# Reading a nanobody interface on a cyanobacterial response regulator

The surface covered by this nanobody (VHH) combined helical patches with the target's C-terminal tail, mixing hydrophobic side chains with several glutamates. The target was a response regulatory domain-containing protein from Cyanophyceae.

Target sequence: MMSKKILVVDDDEAIREVIKSCLEELAAWEVLLAASGLEGLRIANSEPLDAILLDISMPEMNGIEMLRKLQENYPAREIPVFLLTGRVLSGDRQPFLQLPQVVGVIVKPFNAIKLVEQVAHCLGWKLEFL

Starting nanobody: QVQLVESGGGLVQAGDSLRLSCAASGLDFSIEIRGWFRQAPGREREFVASILSDSDKTYGTDSVKGRFAISRDNAKNTMYLQMNSLKPEDTAVYYCAAVVPLPNGRLKRYWGQGTQVTVSS

Structure prediction before any mutation:
Amino acid sequence: MMSKKILVVDDDEAIREVIKSCLEELAAWEVLLAASGLEGLRIANSEPLDAILLDISMPEMNGIEMLRKLQENYPAREIPVFLLTGRVLSGDRQPFLQLPQVVGVIVKPFNAIKLVEQVAHCLGWKLEFL
Amino acid sequence: QVQLVESGGGLVQAGDSLRLSCAASGLDFSIEIRGWFRQAPGREREFVASILSDSDKTYGTDSVKGRFAISRDNAKNTMYLQMNSLKPEDTAVYYCAAVVPLPNGRLKRYWGQGTQVTVSS
């Protein structure tokens, strides 16, 4: 069975591990983890990813800088990105929703089933939950 | 300790129906989703159907569409798989599965021991 490969970028280890558990246990997707935007870029440039879940709710511009740098490079600019955020996006983060690479926004805290459904729906992937 | 016990398997002829049951037991637990997988000899375990614990939303693989229906009875902590119009290719060991949230937010999958379904032509 061909599994999807997803990169999760979040500086919070507990959040990364929970998201990994949700995607692996509910959808059987392969999950790679990055603790920073720099690590995330390295992986995105070296692995054949089907999607990226990227936290931009941190006070630094780490996730936003990663998103900007993804746009600069083929084939990484073709990888669909979901933004992870602890709050409704507003102000200086609203323009990032307009980027064609950004296909959705996931607000923390999230429901495990809803997370998997949102990713699959936005990308047209068929779900076989469990 | 969560336990899942399947029942209702057996030997039937093509065109027959069977109803599988999966009873869940253990200390207080919350189940996110329950479902059925099957494994034919020499093949990988494959998804069949699943149902959410807090709604009537279900999911099912295309090969069983229109023939199998999953349901649940929360009062009995039991899930069912109604299998109609059975075919020889449905022959497999059927496994009940459940996904349970742990205190740290991670999920854990539990499996039953399986029940054999054999469909003869």

Numbering runs sequentially along each chain, not by an antibody scheme. Initially, CDR3 lay against the target's helix from E17 to L26, while CDR1, CDR2 and framework residues met the tail around F129 and L130. CDR2 also reached the target's I113 and E117.

All structures and binding changes here were predicted by computer, not measured. Every swap was in the nanobody, and each mutant was built on and compared with the current lead, the best design up to then.

## 1. I33N and A97Y

I33N with A97Y was predicted to reduce affinity. In CDR1, I33 had packed against the target's F129 and L130, while CDR3's A97 grazed L130. No reliable pose emerged, so polarity at 33 and crowding at 97 were both only suspects.

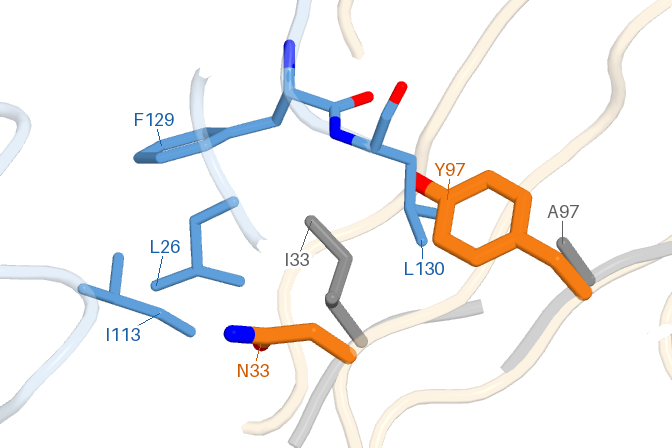
I33N and A97Y overlaid on the earlier pose near target L26, F129 and L130, with old side chains gray, new ones orange and target residues blue. Dashes in these pictures mark polar contacts in a single prediction; a bond that most other predictions lack is treated as absent in the text.

## 2. I33V

I33V gave a predicted gain in affinity and became the current lead. Valine kept both contacts with the target's F129 and L130, while F129 traded its contact with the nanobody's F47 for one with L52. Losing one carbon may have let the tail settle better against a still hydrophobic surface.

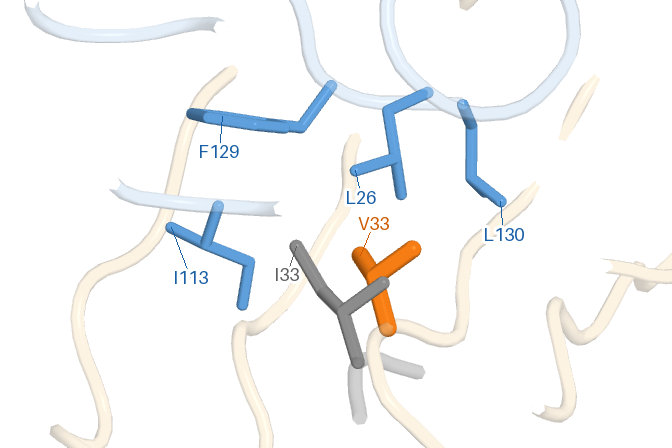
I33V beside target L26, I113, F129 and L130.

## 3. D28T and R34M

The D28T/R34M mutant showed better predicted binding, and both CDR1 swaps were carried forward. Position 28 had no steady target contact either way, and methionine at 34 only brushed the target's L130, as arginine had. The nanobody's K57 lost its salt bridge to target E117. Two charges were removed, but the contacts did not explain the gain.

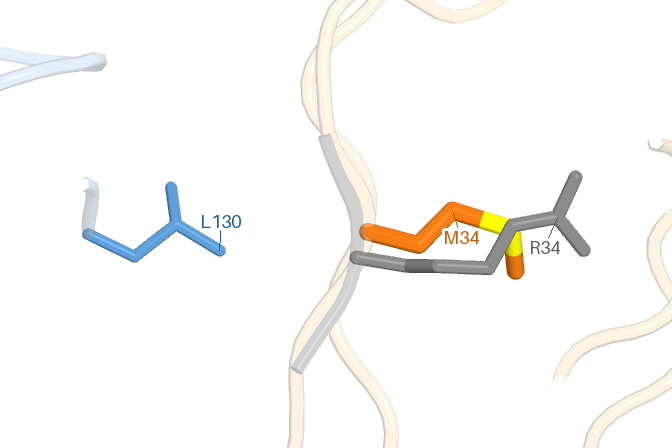
R34M beside target L130.

## 4. A97V and G105I

For A97V plus G105I, the computed verdict was strongly destabilizing for binding. Both CDR3 positions went from glancing contact to packing, V97 on the target's L130 and I105 on its V18, and the nanobody's R109 added packing on target E25. More contact evidently did not mean a better fit. Crowding or the loss of glycine's flexibility might have been responsible.

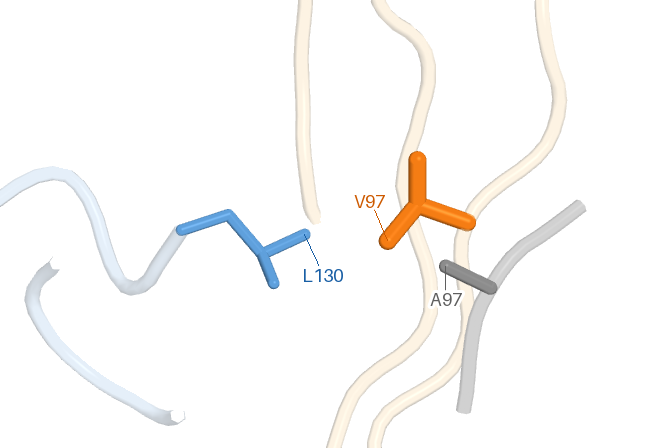
A97V beside target L130.

## 5. G35W and L52Y

G35W with L52Y was predicted to cut affinity sharply. CDR1's G35 had only skimmed the target's L130, and CDR2's L52 had rested on I113 and F129. The mutant could not be placed confidently. Either new aromatic side chain could have taken up space that the tail needed.

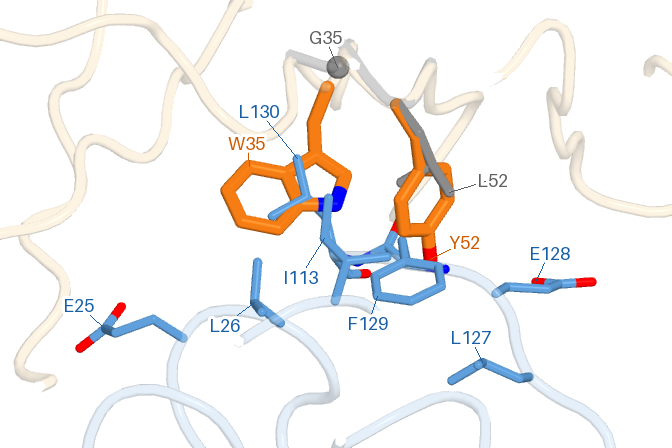
G35W and L52Y overlaid on the earlier pose near target I113, F129 and L130.

## 6. S50V and L52K

S50V plus L52K brought a large predicted loss in affinity. In CDR2, S50 had hydrogen-bonded to the backbone of target F129 and packed on L130. Valine lacks the hydroxyl for that bond, and lysine put a charge where L52 had met the hydrophobic I113 and F129. Either could explain why no convincing pose appeared.

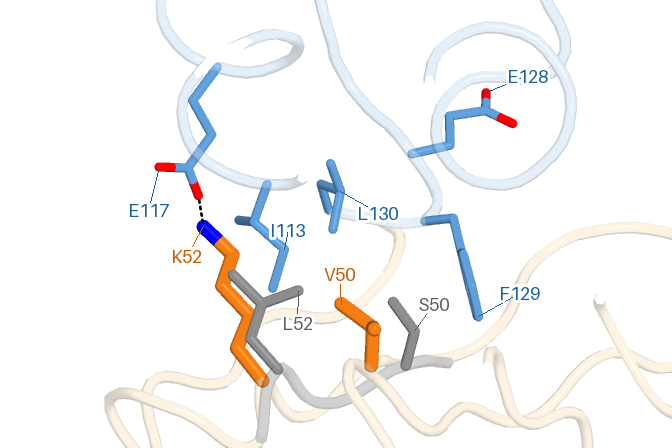
S50V and L52K near target I113, F129 and L130.

## 7. L52V and Y59L

The L52V/Y59L mutant showed much poorer predicted binding. CDR2's Y59 had lain along the target's L127, E128 and F129, with L52 also touching F129. Both replacements were hydrophobic but smaller, and the pose became uncertain. Reach and shape therefore seemed to matter at one or both positions.

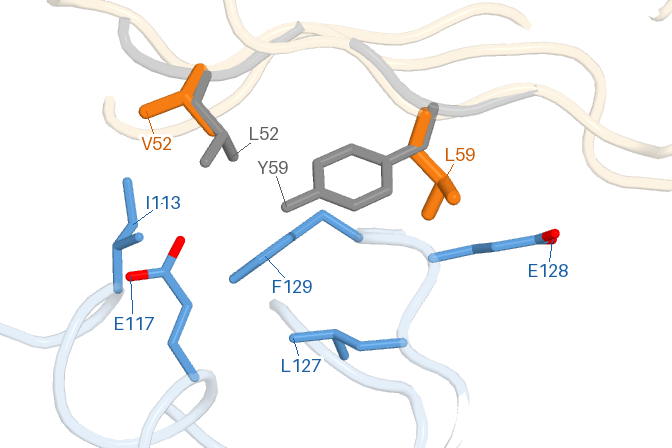
L52V and Y59L overlaid on the earlier pose near target I113 and L127 to F129.

## 8. L52I

L52I alone was modelled as destabilizing for binding, although isoleucine still packed on the target's I113 and F129. The two side chains are isomers, but isoleucine branches nearer the backbone. With the same partners retained, a less comfortable shape was the likeliest explanation.

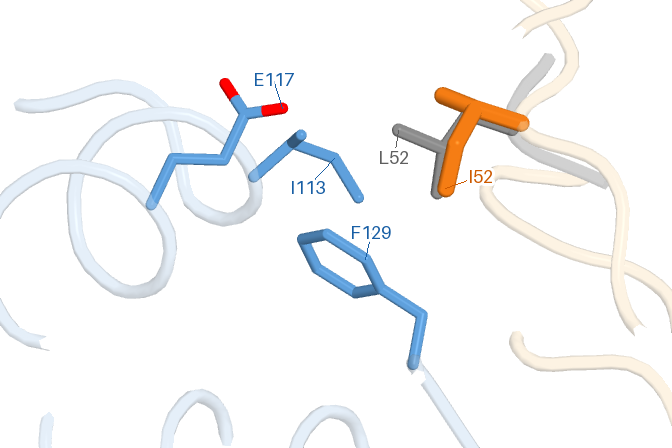
L52I beside target I113, E117 and F129.

## 9. L52D

L52D was predicted to be strongly affinity-reducing, and it yielded no dependable pose. Aspartate put a short, charged group where leucine had covered the target's I113 and F129, with the acidic E117 nearby. Together with L52I, this suggested that the site preferred both leucine's hydrophobicity and its shape.

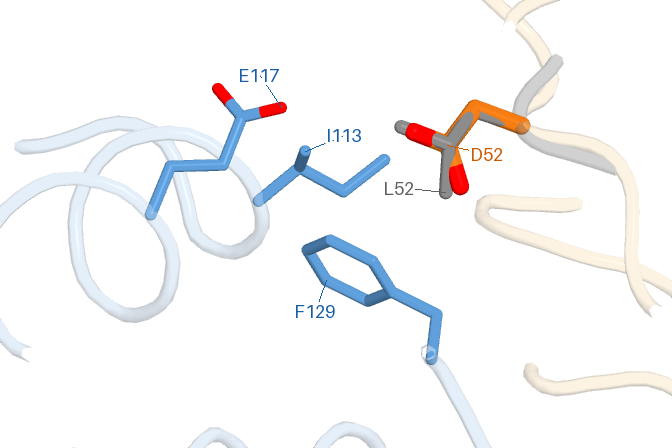
L52D overlaid on the earlier pose near target I113, E117 and F129.

## 10. V33A and R109P

V33A with R109P produced a steep predicted drop in affinity, leaving the pose unresolved. V33 had packed on the target's L26, F129 and L130. CDR3's R109 had formed a salt bridge to target E25, hydrogen-bonded to its backbone and touched L130. Alanine offers less packing surface, while proline removes the charge and constrains the loop, so either could have hurt.

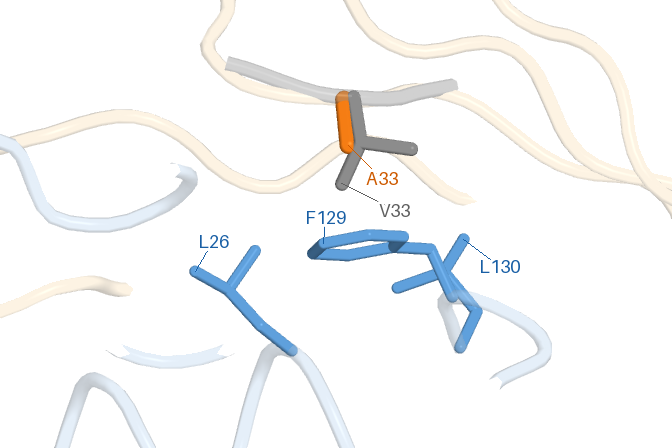
V33A overlaid on the earlier pose near target L26, F129 and L130.

## 11. V33N and V99I

The V33N/V99I mutant showed far weaker predicted binding. V33 and CDR3's V99 had shared the target's L26 and L130, with V99 also against E25. No trustworthy pose was found. Asparagine again looked ill-suited to these hydrophobic neighbors, but it was never tried alone, and isoleucine's extra bulk could also have contributed.

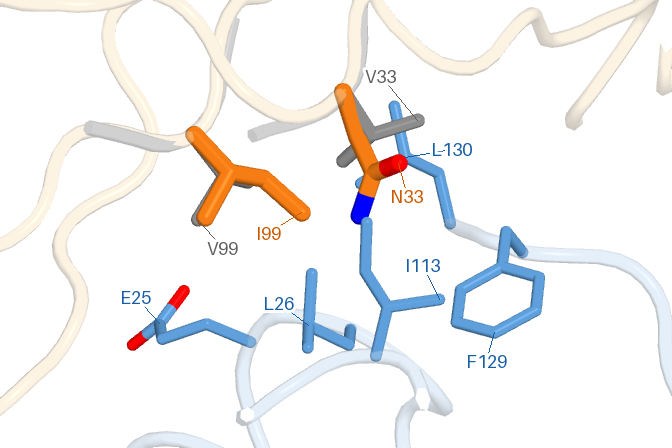
V33N and V99I overlaid on the earlier pose near target E25, L26, F129 and L130.

## 12. D54V and V100L

D54V plus V100L came out as stabilizing for predicted binding, making this mutant the current lead. CDR2's D54 had brushed the target's I113, whereas V54 made no steady contact. Neither residue at CDR3 position 100 did either, and the nanobody's V33 lost its packing on target L26. An indirect effect on the loops was possible, but the contacts offered no explanation.

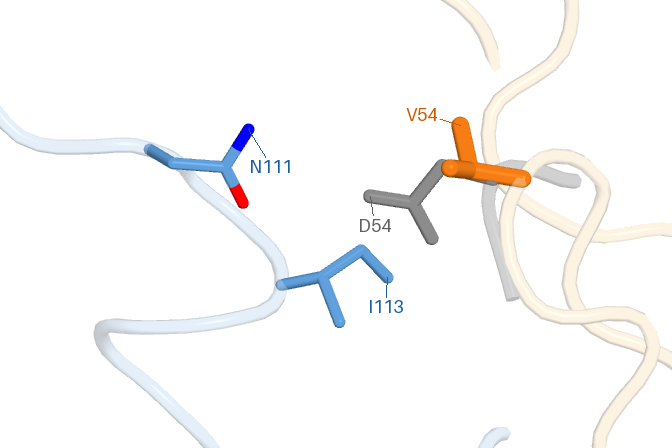
D54V near target N111 and I113.

## 13. S50M and V99H

S50M with V99H was predicted to lower affinity greatly, and the mutant had no credible pose. Methionine could not reproduce S50's hydrogen bond to the backbone of target F129. Histidine brought a polar ring where V99 had packed on target L26. Both were also larger, so crowding was plausible too.

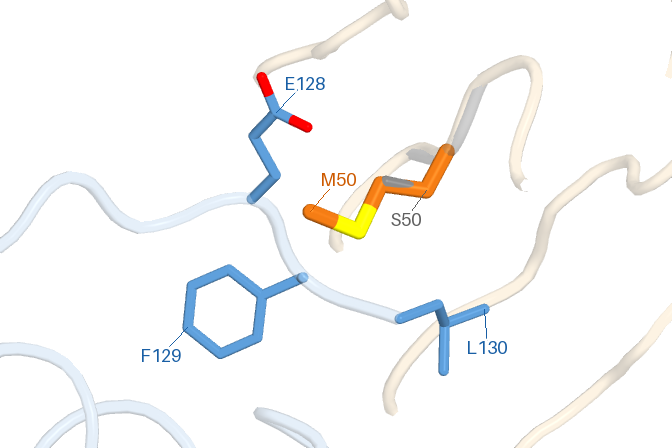
S50M overlaid on the earlier pose near target E128, F129 and L130.

## 14. Y59R and V99F

Y59R plus V99F gave a major predicted loss in affinity. Arginine replaced the ring lying along the target's L127 to F129, and phenylalanine enlarged the side chain facing its L26. The placement was uncertain, with no sign that a positive charge near the target's glutamates could compensate for these changes in shape.

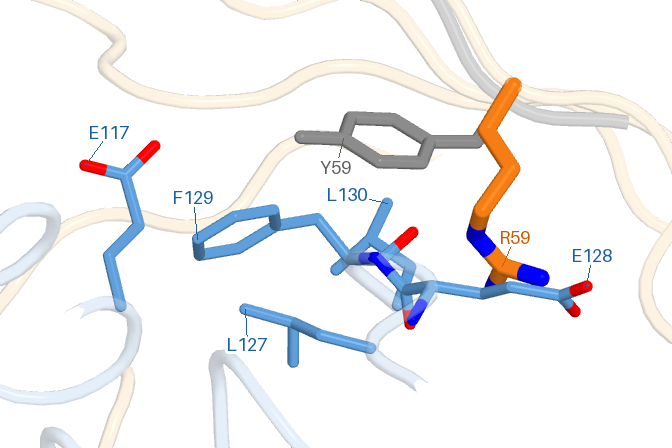
Y59R overlaid on the earlier pose near target E117 and L127 to F129.

## 15. L52V and L107E

The L52V/L107E mutant showed much worse predicted binding, without a reliable pose. CDR3's L107 had packed on the target's S21, C22, E25 and L26, with a backbone hydrogen bond to S21. Glutamate there risked burying a charge beside E25. However, L52V also shortened the side chain facing target I113 and F129, so the blame could not be assigned.

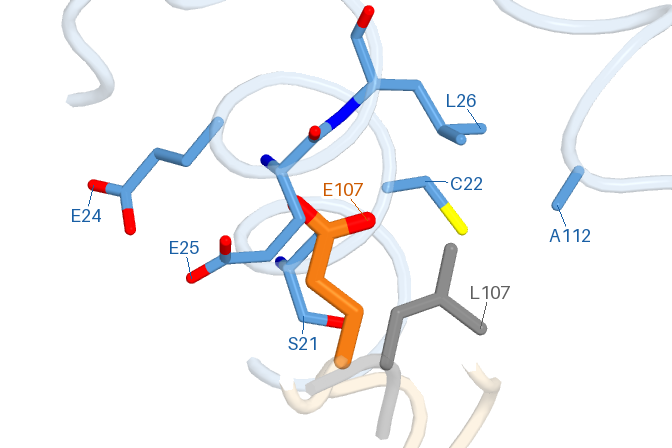
L107E overlaid on the earlier pose near target S21, C22, E25 and L26.

## 16. Y59V and G105M

The modelled verdict on Y59V with G105M was destabilizing for binding. M105 merely grazed the target's V18, as glycine had. V59 packed on target L130 instead of L127 to F129. The nanobody's F37 and F47 switched from L130 to F129, which also gained V33 and lost L52. This looked like a shifted tail, suggesting that tyrosine had helped position it, although neither swap was isolated.

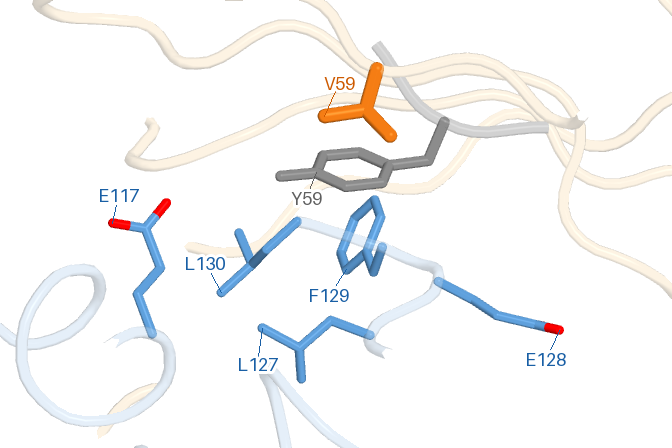
Y59V near target L127, E128, F129 and L130.

## 17. Y59E and R106Y

Y59E with R106Y was predicted to reduce affinity severely, and no confident placement emerged. Glutamate replaced the ring lying against target L127 to F129, possibly repelling E128. Tyrosine removed CDR3's positive charge where R106 had packed on target E17 and V18. Either change could have worsened the match to this acidic surface.

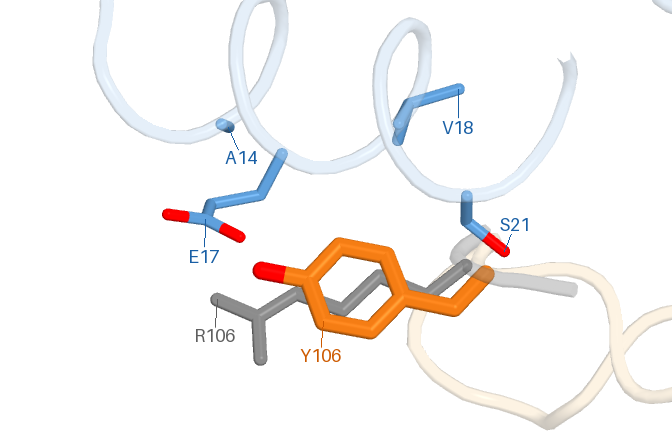
R106Y overlaid on the earlier pose near target E17, V18 and S21.

## What this target wants from a binder

The best design was mutant 12, carrying D28T, I33V, R34M, D54V and V100L. Its predicted binding was far better than the starting nanobody's, with moderate confidence in the modelled interface.

Final nanobody: QVQLVESGGGLVQAGDSLRLSCAASGLTFSIEVMGWFRQAPGREREFVASILSVSDKTYGTDSVKGRFAISRDNAKNTMYLQMNSLKPEDTAVYYCAAVLPLPNGRLKRYWGQGTQVTVSS

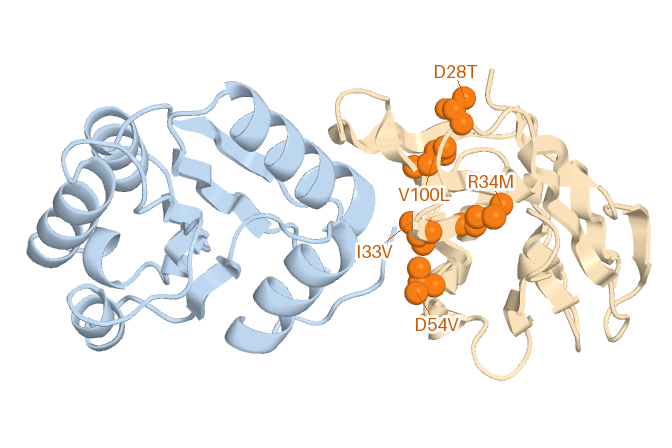
The final complex, with the target pale blue, the nanobody pale orange and side chains differing from the start as orange spheres.

At the target's tail, the predictions favored a closely fitted hydrophobic surface. The nanobody's V33, F37 and F47 met L130, L52 joined target I113 to F129, and Y59's ring lay along L127 to F129. Small, polar S50 hydrogen-bonded to the tail's backbone. Single swaps supported valine over isoleucine at 33, and leucine over isoleucine or aspartate at 52.

At the helix, the favored design used compact V99 against target L26, hydrophobic L107 across S21, C22, E25 and L26, and arginines at 106 and 109 beside target E17 and E25. Support for these choices, and for S50 and Y59, came only from contacts and paired swaps.

The predictions argued against charges at the hydrophobic contacts, losing the hydroxyl at 50 or the ring at 59, and adding bulk at 35, 97, 99 or 105, again mostly from paired swaps. Extra contacts alone were a poor guide, since two of the three predicted gains came from positions that hardly touched the target.